The target is a TfoX N-terminal domain-containing protein from Verrucomicrobiota.

Target sequence: MRDIPFGKTIKIHPLAWLWEPLEGDPSFMLRSMFGGKAAYLDGKLMLFFFKGEESEWRGMCVCTGHEHHESLIADFPALAPHPVLPKWLYLQEEHERFESVAEKIVALARRRDPRLGVIGKPRRKRGKGKRTAERSAPGRRTRRGRDL

Starting nanobody, numbered sequentially along the chain: DVQLVESGGGLVQPGGSLRLSCAASGRTFSELVFGWFRQAPGKAREFVVAIDEDGNTLDAVSLEGRFTISRDNAKNTVYLQINSLRPEDTAVYYCASAPPSNAMRFIFSGEKGYWGQGTLVTVSS

In silico complex, binder last:
């Protein structure tokens, strides 16, 4: 008898719909980072999509330099500086305007707005970071579109 | 469970350097996120730097790049290199770890982590 519970269940990141417009870009890379997904264009880390088990720990971060924070927050008041992670502006999924603001920011990344993106570190090790798709069934998190 | 044991603390002069080590056991080391936190006397514990299972790092704004985390999966050990030490870096330094699913909560708040007992670093002229 054979057991085939794996490979048939695809775990979809609850914010995958946000980076889908970038997938057609030849320079697009998606990598796992701190339990979330880091989206790169042209070798620059542009956006980071994180998921936690609780809704208040889900959202999107904009990867930028401190010199751009004021300008980006002026354009997108829903963004907030991160008190612990200096290069990140963040948008929590719980924000009432999350979807519309996040889509606009993804469009800025697609157009290579010069305020977005930071150079990645060369120290990544290829072999150690490979992880299979998650097979756990806490699918409740992916079903809550209002999960913030 | 994960057990974490820090070492390498001690007394150093301002401008000096120190390397802390954190030996981990109990769970698969290569699948965990690790962080260093510190607590100065009379102050709240604060995030210093973290490294994920793929070697990506995040560090706190106030540290000006003086703190570098690394990991050695073959030795199940995490390191903190501290350079250009200042008296305000005097603190108990804690190694901590968490699963990737809790990484952001762990970094932001220290919640959902497994913690070592700490090692004291004193910077004194």
């Amino acid at each position: 008898m054979r057991d085939i519970p794996f490979g048939k269940t695809i775990k979809i990141h609850p914010l995958a719909w946000l980076w889908e417009p970038l997938e057609g870009d030849p320079s697009f890379m998606l990598r796992s980072m701190f339990g979330g997904k880091a989206a790169y264009l042209d070798g620059k880390l542009m956006l980071f999509f994180f998921k936690g088990e609780e809704s208040e720990w889900r959202g999107m971060c904009v990867c930028t330099g401190h010199e751009h924070h004021e300008s980006l927050i002026a354009d997108f008041p829903a963004l907030a500086p991160h008190p612990v992670l200096p290069k990140w502006l963040y948008l929590q999924e719980e924000h009432e305007r999350f979807e519309s603001v996040a889509e606009k920011i993804v469009a800025l990344a697609r157009r290579r707005d010069p305020r977005l993106g930071v150079i990645g570190k060369p120290r990544r090790k290829r072999g150690k970071g490979k992880r299979t798709a998650e097979r756990s069934a806490p699918g409740r998190r992916t079903r809550r579109g209002r999960d913030l | 469970d994960v057990q974490l044991v820090e070492s390498g603390g001690g007394l150093v002069q301002p401008g000096g350097s120190l390397r802390l080590s954190c030996a981990a056991s109990g769970r698969t080391f290569s699948e965990l996120v690790f962080g260093w936190f510190r607590q100065a006397p009379g102050k709240a514990r604060e995030f210093v730097v973290a490294i994920d299972e793929d070697g990506n790092t995040l560090d706190a704004v106030s540290l000006e790049g003086r703190f570098t985390i690394s990991r050695d999966n073959a030795k199940n050990t995490v390191y903190l290199q501290i350079n250009s030490l200042r008296p305000e870096d005097t603190a108990v330094y804690y190694c901590a770890s968490a699963p990737p699913s809790n990484a952001m909560r762990f970094i932001f708040s220290g919640e959902k982590g497994y913690w070592g007992q700490g090692t004291l670093v004193t910077v004194s002229s």

All structures and binding changes described here come from a computational model, not from measurement.

The first trial is N56S/R105S, and this mutant is predicted to bind the target about as well as the starting design. In CDR2, serine rests against target M33 just as asparagine does. In CDR3, losing R105 removes a salt bridge to target E54 and packing against target W57. The pose shifts and binder M104 reaches target F34, which may compensate. The starting design remains the reference, the best design so far and the one each trial builds on.

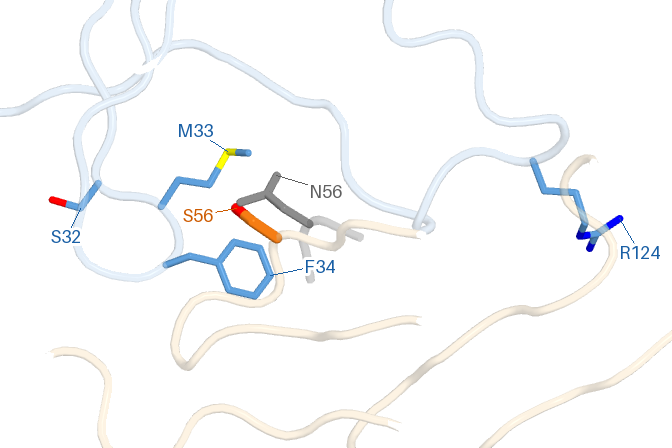
N56S is shown with the old side chain in gray, the new one in orange, and target S32, M33, F34 and R124 in blue. Throughout, dashed lines are the polar contacts of just the one model drawn; the text goes by what most predictions agree on, which may be fewer bonds.

Let's talk about D54H in CDR2. It is predicted to help binding. Aspartate only grazes target S32, whereas histidine packs against it in an adjusted pose. The ring offers a broader surface and also removes a negative charge, and either could account for the gain. D54H joins the reference.

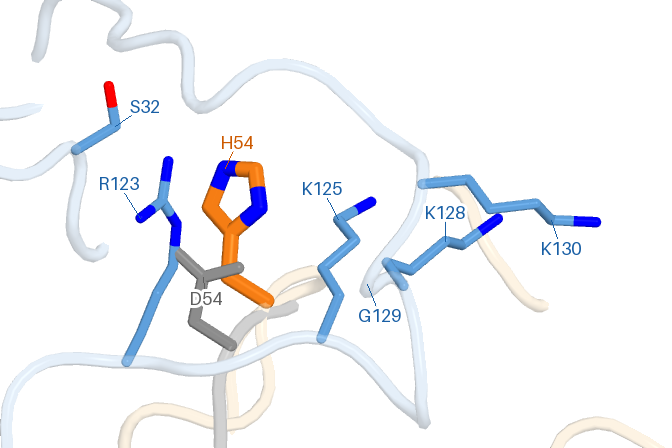
D54H is shown with target S32, R123, K125 and K128.

For predicted binding, S101D is inconsequential. This CDR3 serine brushes target K51 and E53, and aspartate, after a change in pose, brushes K51 and G52. No salt bridge forms with the lysine, so the position seems too peripheral for the added charge to matter. We keep S101.

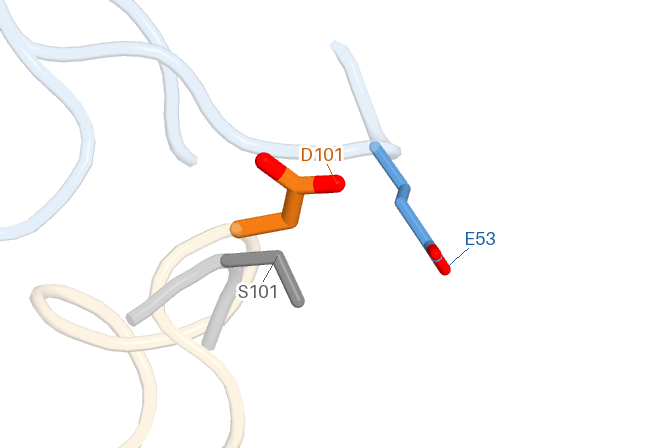
S101D is shown beside target E53.

For the F108V variant, we'd expect binding on par with the reference's. In CDR3, F108 lies against target W57, H82, P83 and V84, and the smaller valine retains only W57 and V84. As the binder resettles, its M104 takes up contact with target H82, perhaps covering for the missing ring. The reference is unchanged.

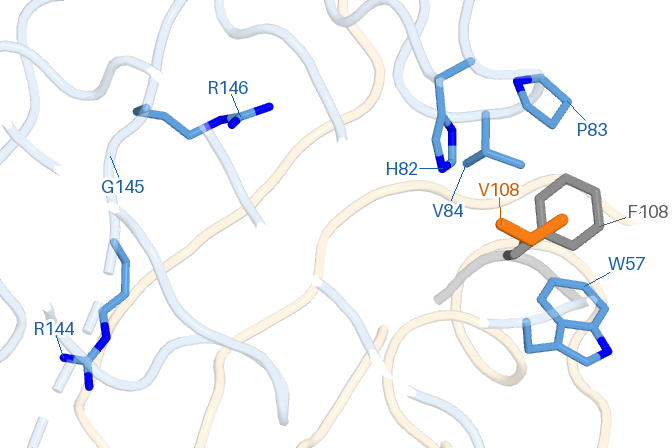
F108V is shown among target W57, H82, P83 and V84.

The A103M mutant is expected to bind less tightly than the reference. This CDR3 alanine already sits against target F34. Methionine keeps that contact and adds target G35, but the pose moves: binder M104 gains target F34 while binder R105 leaves target W57. A long side chain here probably displaces a loop that already fits, so A103 stays.

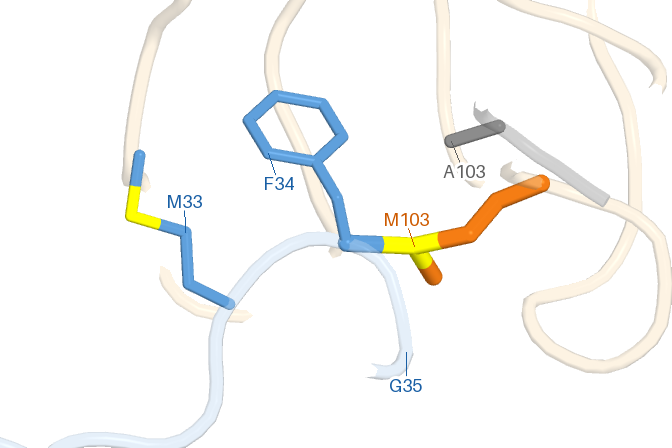
A103M is shown with target M33, F34 and G35.

Next comes G55D in CDR2. It leaves predicted binding essentially unchanged. Glycine has no consistent contact with the target, and aspartate makes only a glancing one with target D147. There appears to be room for a side chain, but this one finds no useful partner, and we retain glycine.

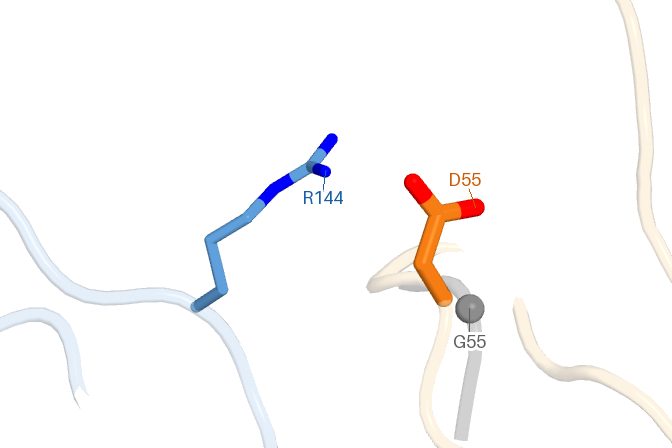
G55D is shown beside target R144.

In the model, H54Q/D59F makes little difference to binding. Both mutations lie in CDR2. Glutamine loosens the contact that histidine makes with target S32, while F59 merely skims target L85, as D59 does, along with L148. In the shifted pose, binder F108 also meets target F50. The histidine ring may be dispensable, although opposing effects could cancel in this pair. Neither mutation is kept.

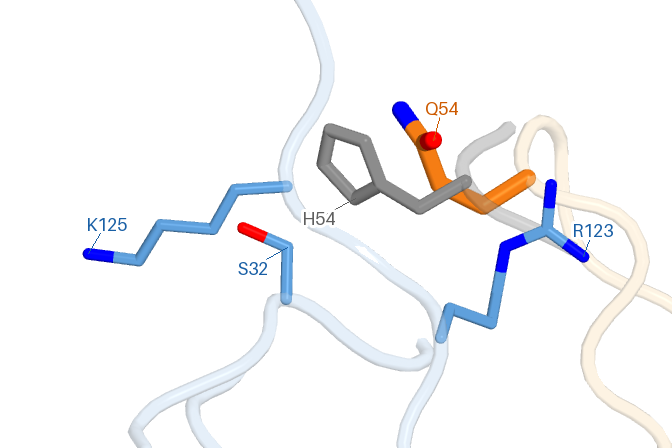
H54Q is shown with target S32, R123 and K125.

For the I107Y variant, we'd expect binding to be much weaker than the reference's. Both side chains at this CDR3 position contact target F34, but with tyrosine the interface rearranges. Binder framework residue F47 loses target V84, and binder R105 loses target W57. New contacts, from binder M104 to target F34 and W57 and a salt bridge from R105 to target E53, do not make up for it. The larger, more polar ring likely fits poorly beside F34, so I107 stays.

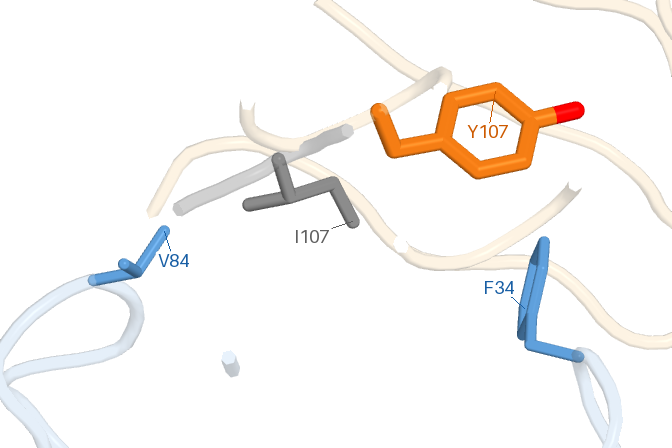
I107Y is shown with target F34 and V84.

The H54N/P99S mutant is predicted to bind much as the reference does. Neither proline nor serine at CDR3 position 99 holds a contact with the target, and N54 only brushes target S32 as the pose adjusts. Two neutral amides have now replaced histidine without evident cost, each alongside another mutation. This suggests that D54H owes more to shedding the acid than to packing. The reference stands.

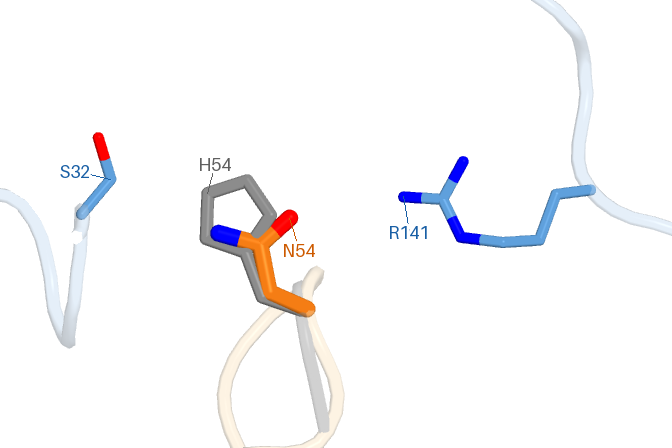
H54N is shown with target S32 and R141, the old binder superimposed on the new pose.

Let's talk about I51A/N102R. It is predicted to hurt binding. In CDR3, arginine turns a faint contact with target E53 into a salt bridge, and the altered pose gives binder H54 a backbone hydrogen bond to target R123. CDR2 position 51 scarcely meets target F34 before or after. These contacts do not explain the loss. Alanine might weaken the nanobody's internal packing, or arginine might pull the loop out of place, but the pair cannot separate these ideas. Both are dropped.

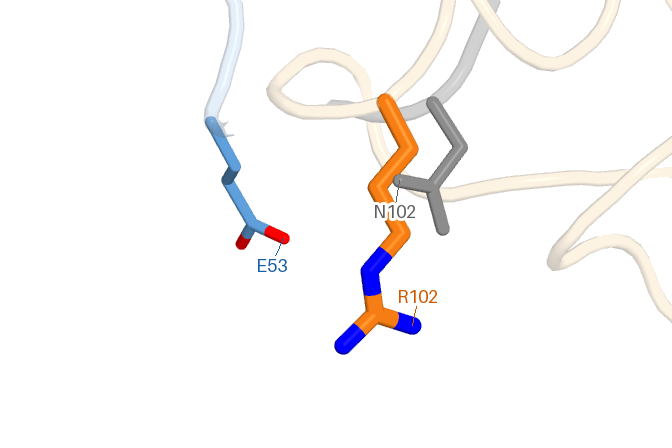
N102R is shown beside target E53.

For predicted binding, A50L is very harmful. This CDR2 alanine lies directly against target F34. Leucine touches the same ring, but the binder moves and its L58 loses contact with target M33. As at positions 103 and 107, the likely lesson is that the space around F34 is already filled, and extra bulk forces the partners to readjust. We keep A50.

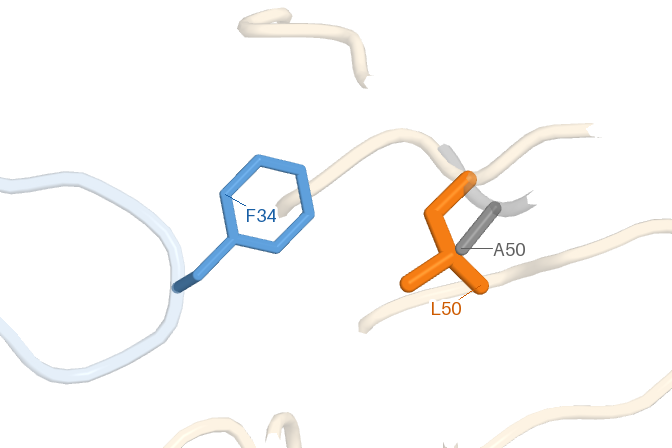
A50L is shown beside target F34.

For the N102D variant, we'd expect binding similar to the reference's. Asparagine's marginal contact with target E53 disappears as the pose shifts. Aspartate is about the same size and may simply stay clear of the like-charged glutamate, giving up a contact that contributes little. N102 remains.

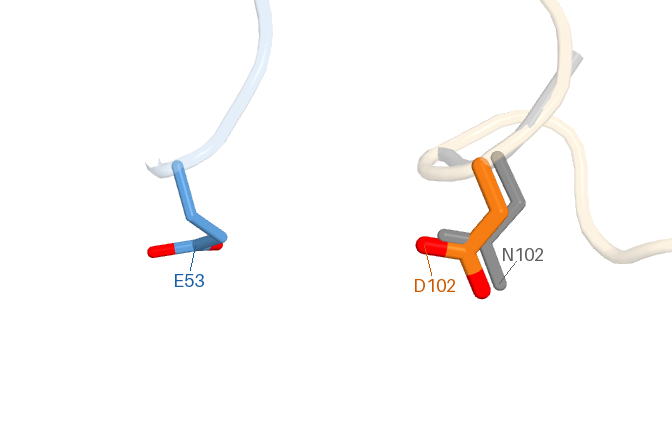
N102D is shown beside target E53.

The T57Y mutant is expected to bind more tightly than the reference. Threonine at this CDR2 position hardly reaches target F34, whereas tyrosine lies against K121 and R124 in the target's basic C-terminal loop. Aromatic rings suit the long, positively charged side chains of lysine and arginine. The new pose also adds hydrogen bonds: from the backbone of binder E53 to target R126, between the backbones of binder G55 and target R124, and from binder N56 to target R123. Tyrosine plausibly helps settle this loop along CDR2, and T57Y joins the reference.

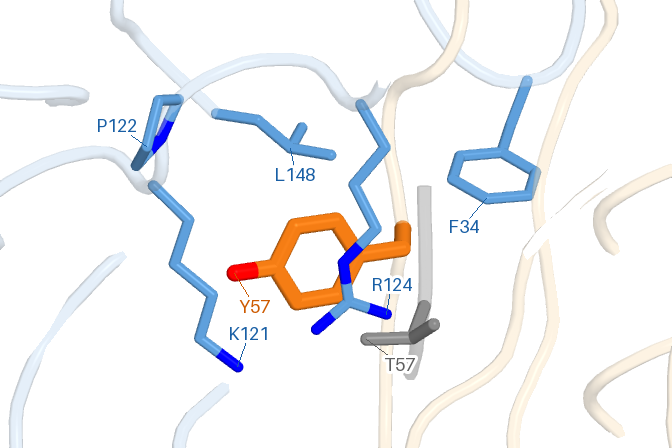
T57Y is shown with target F34, K121, P122 and R124.

Now consider N102H. It is predicted to hurt binding badly. In the current reference, N102 has no lasting target contact, while histidine packs against target E53 and hydrogen bonds to it. However, the pose shifts, and binder E53, H54 and G55 lose their respective contacts with target R126, R123 and R124. A local gain in CDR3 seems to cost CDR2 much of its hold on the basic loop. We again keep N102.

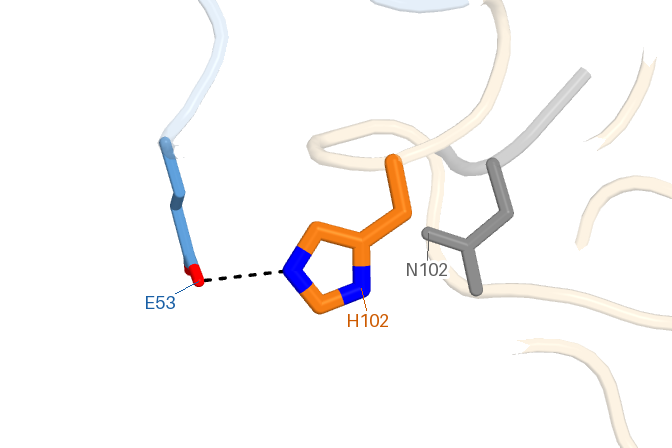
N102H is shown beside target E53.

In the model, F108W/S109T is beneficial for binding. In the reference, F108 contacts target W57 and H82. Tryptophan keeps both and extends to target F50, P83, Y90 and Q92, its broad indole apparently well suited to this aromatic-rich patch. Next door in CDR3, threonine packs against target W57, which serine only grazes. This trial alone cannot divide the credit, and both mutations enter the reference.

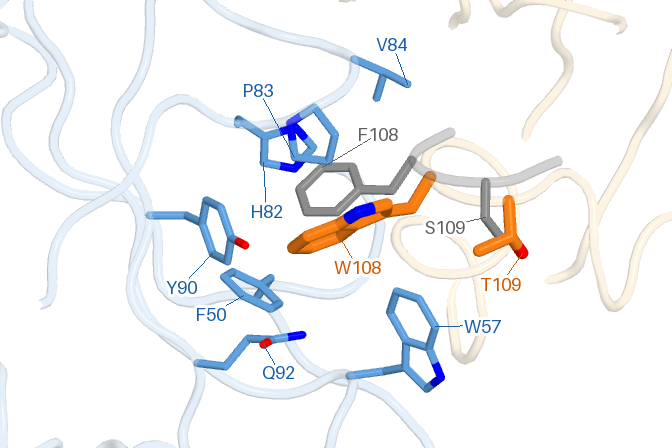
F108W/S109T is shown among target F50, W57, H82, P83, Y90 and Q92.

For the W108F variant, we'd expect binding to be weaker than the reference's. Phenylalanine holds target W57, H82 and P83 and picks up V84, but gives up F50, Y90 and Q92. Binder L58 also loses target W88. Because T109 is present in both designs, this isolates a contribution from tryptophan, probably its longer reach, while leaving threonine's own value open. W108 stays.

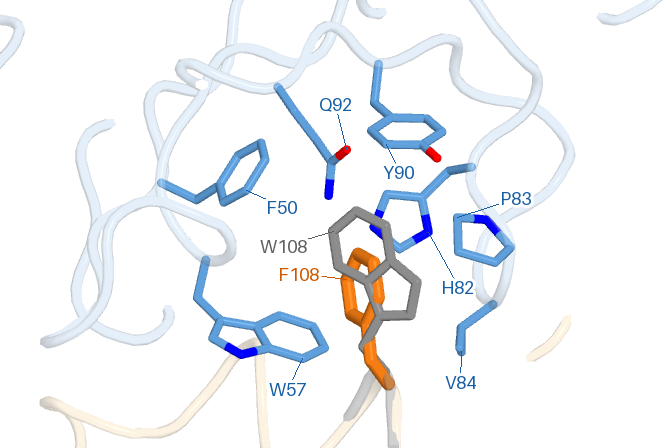
W108F is shown among target F50, W57, H82, P83, Y90 and Q92.

The V33S/Y57F mutant is predicted to bind less tightly than the reference. In CDR1, serine gives up most of valine's contact with target F34. F57 still lies against target K121 and R124, yet target R126 loses its contacts with binder E53 and the binder's framework residues R71 and N73. Poorer hydrophobic cover for F34, the missing tyrosine hydroxyl, or both could be responsible. Neither mutation is kept.

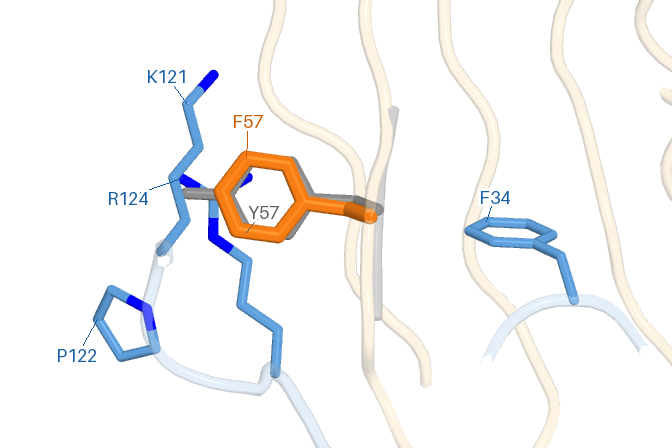
Y57F is shown with target F34, K121, P122 and R124.

The best design overall carries D54H/T57Y/F108W/S109T. It is predicted to bind far better than the starting nanobody, with a confidently modelled interface.

Final sequence: DVQLVESGGGLVQPGGSLRLSCAASGRTFSELVFGWFRQAPGKAREFVVAIDEHGNYLDAVSLEGRFTISRDNAKNTVYLQINSLRPEDTAVYYCASAPPSNAMRFIWTGEKGYWGQGTLVTVSS

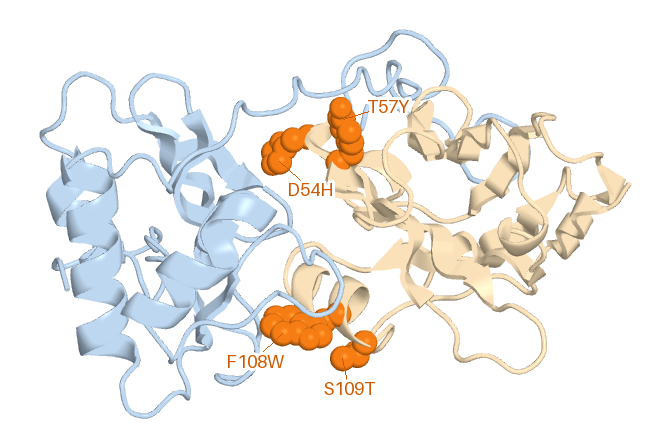
The final complex is shown with the target in pale blue, the binder in pale orange, and side chains that differ from the start as orange spheres.

The predictions favor a binder that engages three parts of this target. The first is target F34, surrounded by binder V33, A50, D52, L58, A103 and I107, with D52 also hydrogen bonding to its backbone. Keep this lining compact and mostly aliphatic: alanine at 50 and 103 and isoleucine at 107 each outperform the larger replacement tried.

The second is the patch around target F50, W57, H82 and Y90. Here the predictions prefer tryptophan at binder position 108, with M104, R105 and T109 making neighboring contacts. The third is the target's basic loop from K121 to K128, met by tyrosine at binder position 57 and by hydrogen bonds from CDR2 and the framework, many involving the backbone. Nearby, binder position 54 appears to prefer a neutral polar side chain to aspartate.

The predictions argue against adding bulk around target F34, and against larger residues at binder position 102 that reach for target E53. A new contact can come at the expense of others, so judge each mutation by its effect on the whole modelled interface.